# Side-chain substitutions in a minibinder against a tautomerase family protein

The binder covers a largely helical surface of its target, a tautomerase family protein, where hydrophobic side chains lie beside acidic ones and exposed backbone. The binder itself has 79 residues and four helices.

Target sequence: MVYRTFHGRDTGVLSGFTGIYRIEVLSHSQDRRMPFNKLHVPQDLPASMCHAINDLLHECLVETCGVNPDDFFCIVSRYPADDMIFHPTFLGDRDPAATIVIEIALLAGRSDEQKEALFVDMRNRLAGIGFEPANSIMFLIENNPIDWSFSPAGSVKSVLGRSNG

Starting binder sequence: MAIKLTEEEIDEVAKELQEILDSMSREDFIKAFAEYAAKKAKELGGFKYSPEQLAKMSDKTLITVAAIVIVAVEKKEEQ

A model of the two together, with the target as the first chain:
Amino acid sequence: MVYRTFHGRDTGVLSGFTGIYRIEVLSHSQDRRMPFNKLHVPQDLPASMCHAINDLLHECLVETCGVNPDDFFCIVSRYPADDMIFHPTFLGDRDPAATIVIEIALLAGRSDEQKEALFVDMRNRLAGIGFEPANSIMFLIENNPIDWSFSPAGSVKSVLGRSNG
Amino acid sequence: MAIKLTEEEIDEVAKELQEILDSMSREDFIKAFAEYAAKKAKELGGFKYSPEQLAKMSDKTLITVAAIVIVAVEKKEEQ
């Protein structure tokens, strides 16, 4: 029914790879952010919804915090409603049983303005897929290159230090 | 307040949207979906994906987001 409103539209406004040019400007590797995200969600949230939320979060981090578009790490953890024990009215009104928690670990260096934009933009994206924006809690865990190890090659500090010289 | 969408509902719409994307240019698909979403923004709390935002998504993400939006709008209109 609604699907038919998409058919037969004109050629899109976008011509070619405009998004690629913008991503490449933002993705210059000197400015790595090391994002690692955890989505804590109610057990019955559809997997497609979780994947969409993860993708929207990644794009949000790219746009607001300068995350490299190629750097994506996320774990989705699912919980029965009884295991999600949240204050329903602390600094907002939420349905604890329907609340998701978005935990974002990344390198320090974001400004207060970037962090505010991240939270606002992500809530707007959640609303855009019909998710109640009040039913989200987000927090950042900022750290330094020494605090990360992705392989036996050493900490991120060690690996990037060898690259610089 | 929980999202009342099911994986089955999303998957059904996503399969149809994949067929549509396979039959038209990606640019035309994006334009059509952006226009649909703009018309429905009030039902979705003011959501407005721009064509530029949609262009940055992978095809899989674009299809999944579009499917979720369509199912969510249809459920709201049934109420």
């Amino acid at each position: 029914m609604v699907y038919r409103t998409f058919h037969g539209r004109d050629t899109g406004v976008l011509s070619g790879f405009t998004g690629i040019y913008r991503i490449e400007v933002l993705s210059h590797s000197q400015d790595r952010r090391m994002p690692f995200n955890k989505l804590h969600v109610p057990q019955d949230l559809p997997a497609s919804m979780c994947h969409a939320i993860n993708d929207l979060l990644h794009e949000c981090l790219v746009e607001t915090c300068g995350v490299n578009p190629d750097d994506f790490f996320c774990i989705v953890s699912r919980y029965p409603a009884d295991d999600m024990i949240f204050h329903p009215t602390f600094l907002g009104d939420r349905d604890p049983a329907a609340t998701i928690v978005i935990e974002i670990a990344l390198l320090a260096g974001r400004s207060d303005e970037q962090k505010e934009a991240l939270f606002v933009d992500m809530r707007n994206r959640l609303a855009g897929i019909g998710f109640e924006p009040a039913n989200s809690i987000m927090f950042l865990i900022e750290n330094n290159p020494i605090d990360w190890s992705f392989s036996p090659a050493g900490s991120v500090k060690s690996v990037l230090g060898r690259s610089n010289g | 307040m929980a999202i009342k969408l099911t994986e089955e509902e999303i998957d059904e719409v996503a399969k149809e949207l994949q067929e549509i994307l396979d039959s038209m240019s990606r640019e035309d698909f994006i334009k059509a979906f952006a226009e649909y979403a703009a018309k429905k923004a009030k039902e979705l709390g003011g959501f407005k994906y721009s064509p530029e935002q949609l262009a940055k998504m992978s095809d899989k993400t674009l299809i999944t987001v579009a499917a979720i939006v369509i199912v969510a709008v249809e459920k709201k209109e049934e109420q």

All structures and outcomes here are computed, and although plausible, none has been confirmed by measurement. Each design is made from, and compared with, the best so far, called the baseline.

## 1. Histidine in place of Ile10

Ile10, in the binder's first helix, rests against target Pro46 and Ser48. With histidine here, the design is a far poorer predicted binder. It cannot be placed reliably on the target, perhaps because a polar ring fits badly where an aliphatic side chain sat.

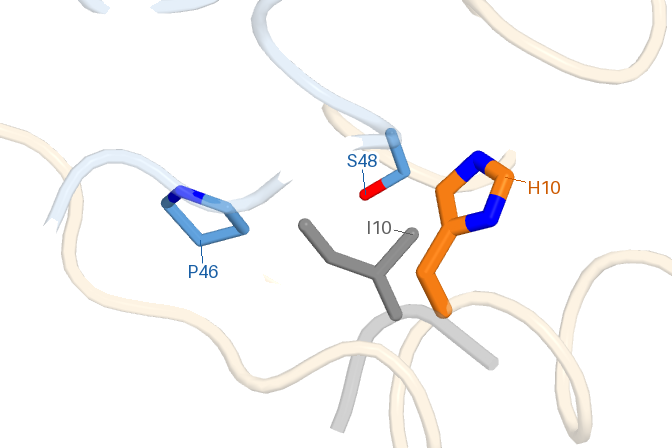
Histidine (orange) in place of Ile10 (gray), with target Pro46 and Ser48 (blue). Dashes in these pictures mark polar contacts in a single prediction; only those that persist from model to model count as bonds in the text.

## 2. Tyrosine in place of Leu44

Leu44, in the binder's second helix, grazes target Ala127, Gly128 and Gly130. Tyrosine leaves predicted binding essentially unchanged and is not kept. It finds no lasting partner, and binder Phe47 loses target Gly128. The position appears peripheral.

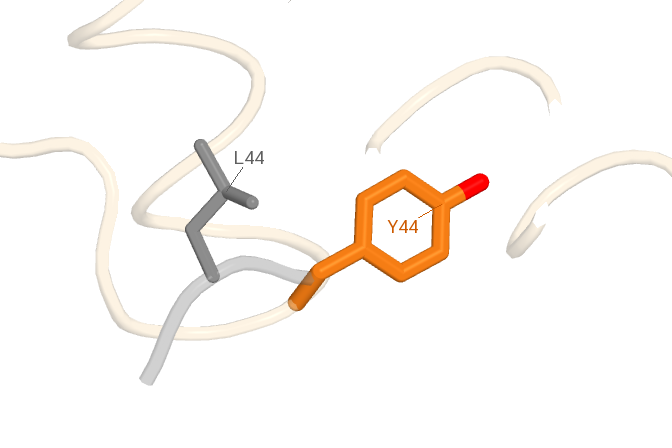
Tyrosine in place of Leu44, with the old binder overlaid on the new pose and no target residue close enough to draw.

## 3. Leucine in place of Glu27, tyrosine in place of Val65

Binder Glu27, in the second helix, has no regular target partner, while Val65, in the fourth, lies against target Leu56 and Ile129. Together, the substitutions are predicted to destabilize the complex greatly. No dependable pose emerges. Tyrosine may overfill the hydrophobic patch, although its effect is not isolated.

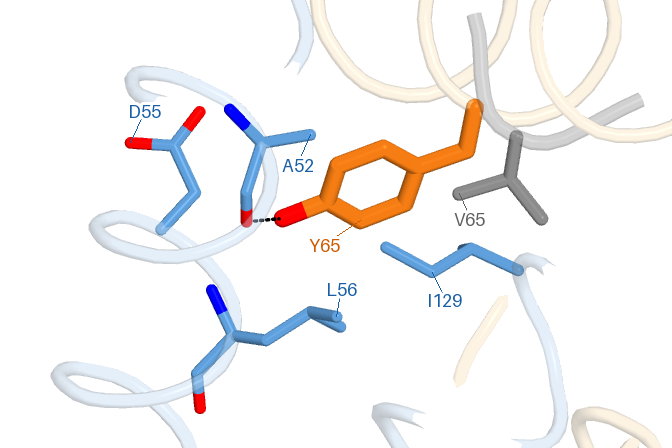
Tyrosine in place of Val65, with target Ala52, Asp55, Leu56 and Ile129.

## 4. Leucine in place of Glu27, glutamate in place of Ala32

The same leucine now accompanies a substitution at binder Ala32, a second-helix residue that brushes target Arg9. The modelled interface deteriorates. Glu32 meets target Phe6, and Leu27 makes no sustained contact. Either a carboxylate beside an aromatic ring or an exposed leucine could be responsible.

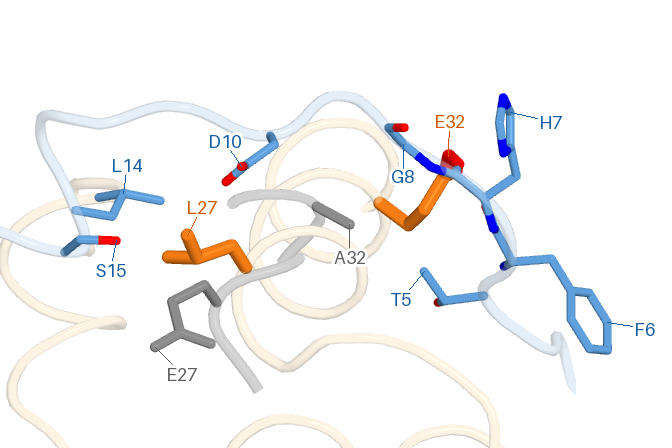
Glutamate in place of Ala32 and leucine in place of Glu27, with target residues including Thr5, Phe6 and His7.

## 5. Arginine in place of Lys60

Lys60, in the binder's fourth helix, makes no persistent contact with the target. Arginine gives a better predicted binder, which becomes the baseline. It only skims target His51, so the contacts explain little, though its longer reach may help.

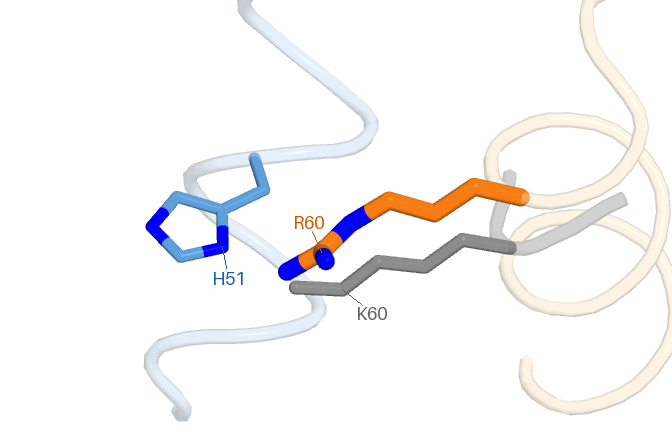
Arginine in place of Lys60, with target His51.

## 6. Glutamine in place of Glu7

Glu7, in the binder's first helix, lies against target Pro46 and Ser48, hydrogen bonding to the backbone of Ala47 and Ser48 and to the Ser48 side chain. With glutamine, the modelled interface deteriorates sharply. These contacts all survive, although binder Lys56 loses its salt bridge to target Glu63. The missing charge may matter, since the backbone amides that begin a helix, as here on the target, favor a carboxylate.

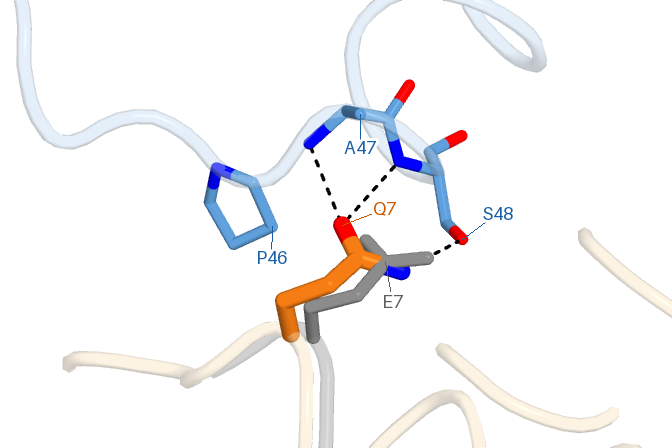
Glutamine in place of Glu7, with target Pro46, Ala47 and Ser48.

## 7. Leucine in place of Glu7

Leucine replaces the same binder glutamate, hydrogen bonded to target Ala47 and Ser48. The result is a much poorer predicted binder. It has no well-defined pose, probably because a hydrocarbon side chain cannot accept those bonds.

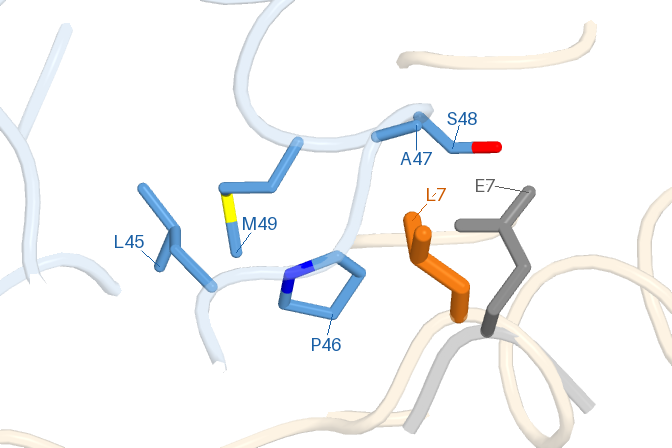
Leucine in place of Glu7, overlaid on the earlier pose, with target Leu45 through Met49.

## 8. Isoleucine in place of Phe47

Phe47, in a binder loop, covers target Asn124 and Gly128. Isoleucine is predicted to destabilize the complex. It scarcely reaches Gly128, suggesting that a flat ring suits this surface better. Binder Thr61 gains target Glu59, but binder Glu7, Lys56 and Val69 lose contact with target Pro46, Glu63 and Ile129, respectively.

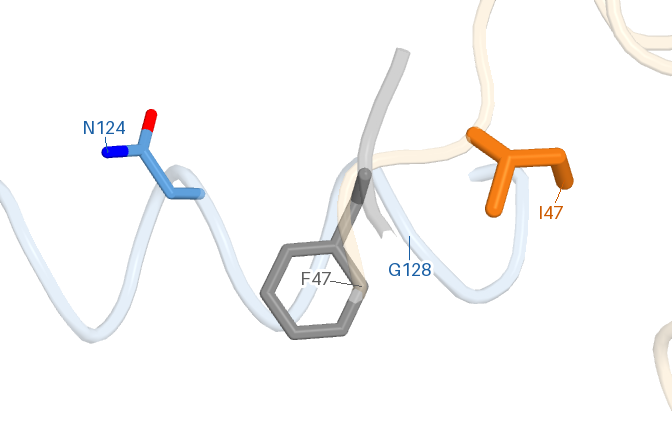
Isoleucine in place of Phe47, with target Asn124 and Gly128.

## 9. Arginine in place of Met57

Met57, in the loop before the binder's fourth helix, lightly touches target Leu56 and Glu59. With arginine the modelled interface improves, and the substitution is carried forward. Arg57 forms a salt bridge with target Glu59, which probably outweighs repulsion from target Arg125 nearby. Binder Leu44 and Phe47 also gain packing, and target Glu63 exchanges its salt bridge with binder Lys56 for a hydrogen bond with binder Gln53.

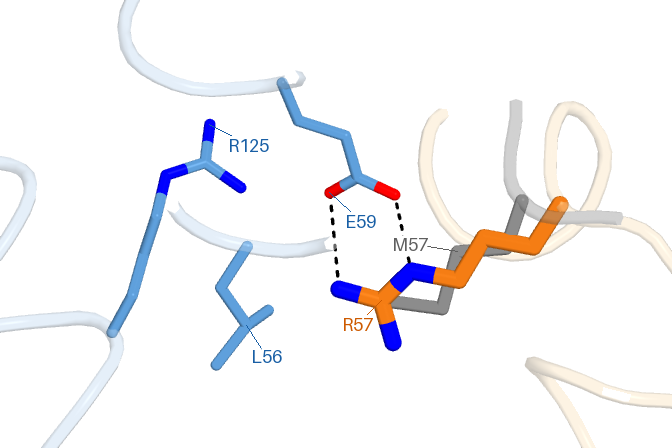
Arginine in place of Met57, with target Leu56, Glu59 and Arg125.

## 10. Phenylalanine in place of both Gln53 and Ala72

Gln53, in the binder's third helix, hydrogen bonds to target Glu63, while Ala72, in the fourth, just reaches target Ile129 and Gly130. The pair of substitutions is predicted to stabilize the complex, and both enter the baseline.

Phe53 lies against target Arg125 and Phe72 against target Gly130. As the pose shifts, binder Arg57, Thr61 and Val65 gain target Glu63, Glu59 and Leu56, respectively, while binder Val69 and Lys76 lose packing. Added aromatic surface or the repositioning may explain the gain, but neither ring can be credited alone.

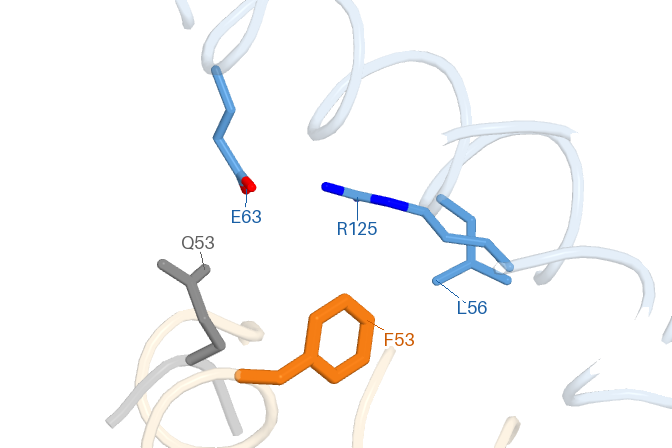
Phenylalanine in place of Gln53, with target Leu56, Glu63 and Arg125.

## 11. Glutamine in place of Glu7, on the current baseline

Binder Glu7 still engages target Pro46, Ala47 and Ser48. Glutamine again gives a poorer predicted binder, though by less than before. The hydrogen bonds persist, but the pose moves, and binder Phe53, Thr61 and Val65 lose contacts gained in the previous design. Charge again seems a plausible cause.

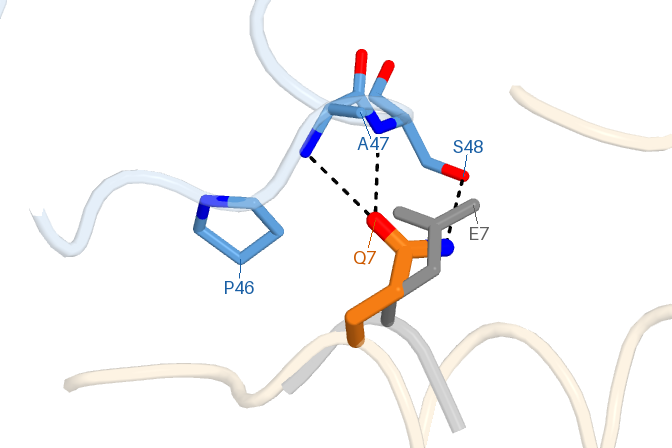
Glutamine in place of Glu7, beside target Pro46, Ala47 and Ser48.

## 12. Proline in place of Arg60

In this baseline, binder Arg60 forms a salt bridge with target Asp55. The modelled interface deteriorates with proline. The new residue has no stable partner, and in the shifted pose binder Arg57 loses its bridge to target Glu63, although binder Lys56 gains one to target Glu59. Both the lost charge and proline's backbone constraints may contribute.

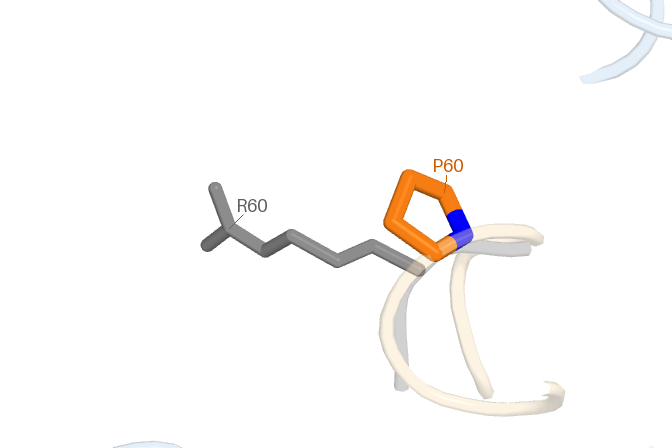
Proline in place of Arg60, with the old binder overlaid on the new pose and no target residue close enough to draw.

## 13. Isoleucine in place of Phe47, leucine in place of Thr61

Binder Phe47 now spans target Asn124, Arg125 and Gly128. Thr61, in the binder's fourth helix, touches target Asp55 and hydrogen bonds to target Glu59. The combination is predicted to destabilize the complex severely, leaving its arrangement uncertain. Isoleucine alone costs less on an earlier baseline, so leucine beside these carboxylates may add to the damage.

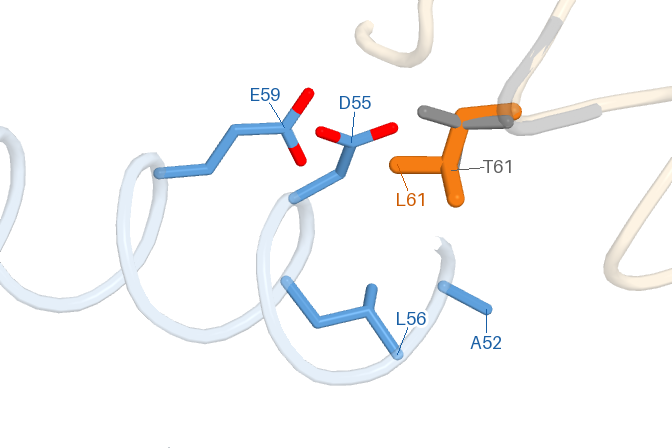
Leucine in place of Thr61, with target Ala52, Asp55, Leu56 and Glu59.

## 14. Asparagine in place of Leu5, isoleucine in place of Glu7

Leu5, in the binder's opening loop, grazes target Pro46 and Met49, near the hydrogen bonds from binder Glu7 to target Ala47 and Ser48. This design is a far poorer predicted binder, with no reliable placement. Losing the carboxylate is a likely cause, though asparagine may contribute.

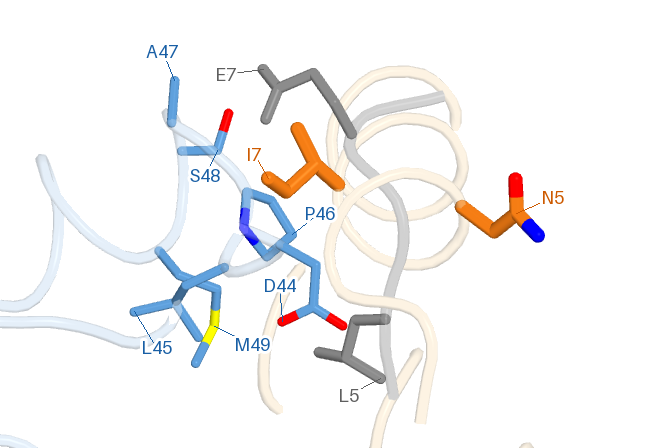
Isoleucine in place of Glu7 and asparagine in place of Leu5, overlaid on the earlier pose, with target Asp44 through Met49.

## 15. Tyrosine in place of Glu7

Tyrosine replaces the binder glutamate that caps the target helix at Ala47 and Ser48. The modelled interface deteriorates drastically, and no pose can be trusted. A hydroxyl on a bulky ring apparently cannot stand in for the carboxylate.

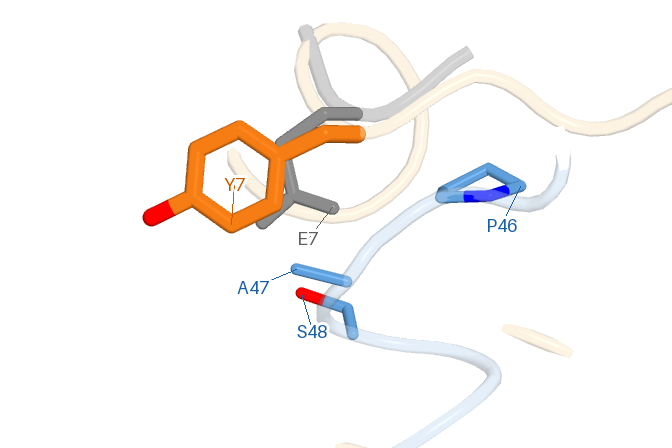
Tyrosine in place of Glu7, overlaid on the earlier pose, with target Pro46, Ala47 and Ser48.

## The final design and the target's preferences

Design 10 is the best overall and a far better predicted binder than the start, with a confidently modelled interface. It carries arginine in place of Lys60 and Met57, and phenylalanine in place of Gln53 and Ala72.

Final binder sequence: MAIKLTEEEIDEVAKELQEILDSMSREDFIKAFAEYAAKKAKELGGFKYSPEFLAKRSDRTLITVAAIVIVFVEKKEEQ

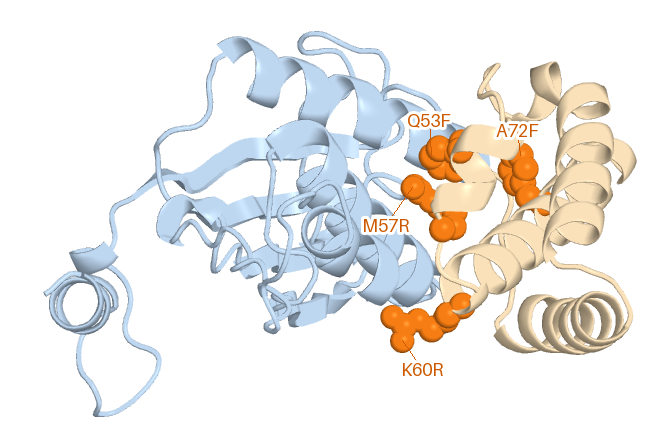
The final complex, with the target pale blue, the binder pale orange and side chains that differ from the start as orange spheres.

The predictions most consistently favor glutamate at binder position 7, facing target Ala47 and Ser48. They also favor arginines at 57 and 60 against target Asp55, Glu59 and Glu63, with a small polar residue such as threonine at 61.

Aliphatic side chains at binder positions 10, 65 and the unvaried 68 cover target Pro46, Met49, Leu56 and Ile129. Phenylalanine is favored at 47, and jointly at 53 and 72, along the target stretch from Asn124 to Gly130.

The predictions argue against neutral replacements for binder Glu7, histidine at 10, isoleucine at 47 and proline at 60. Tyrosine at 65 and leucine at 61 are also suspect, though each appears only alongside another substitution.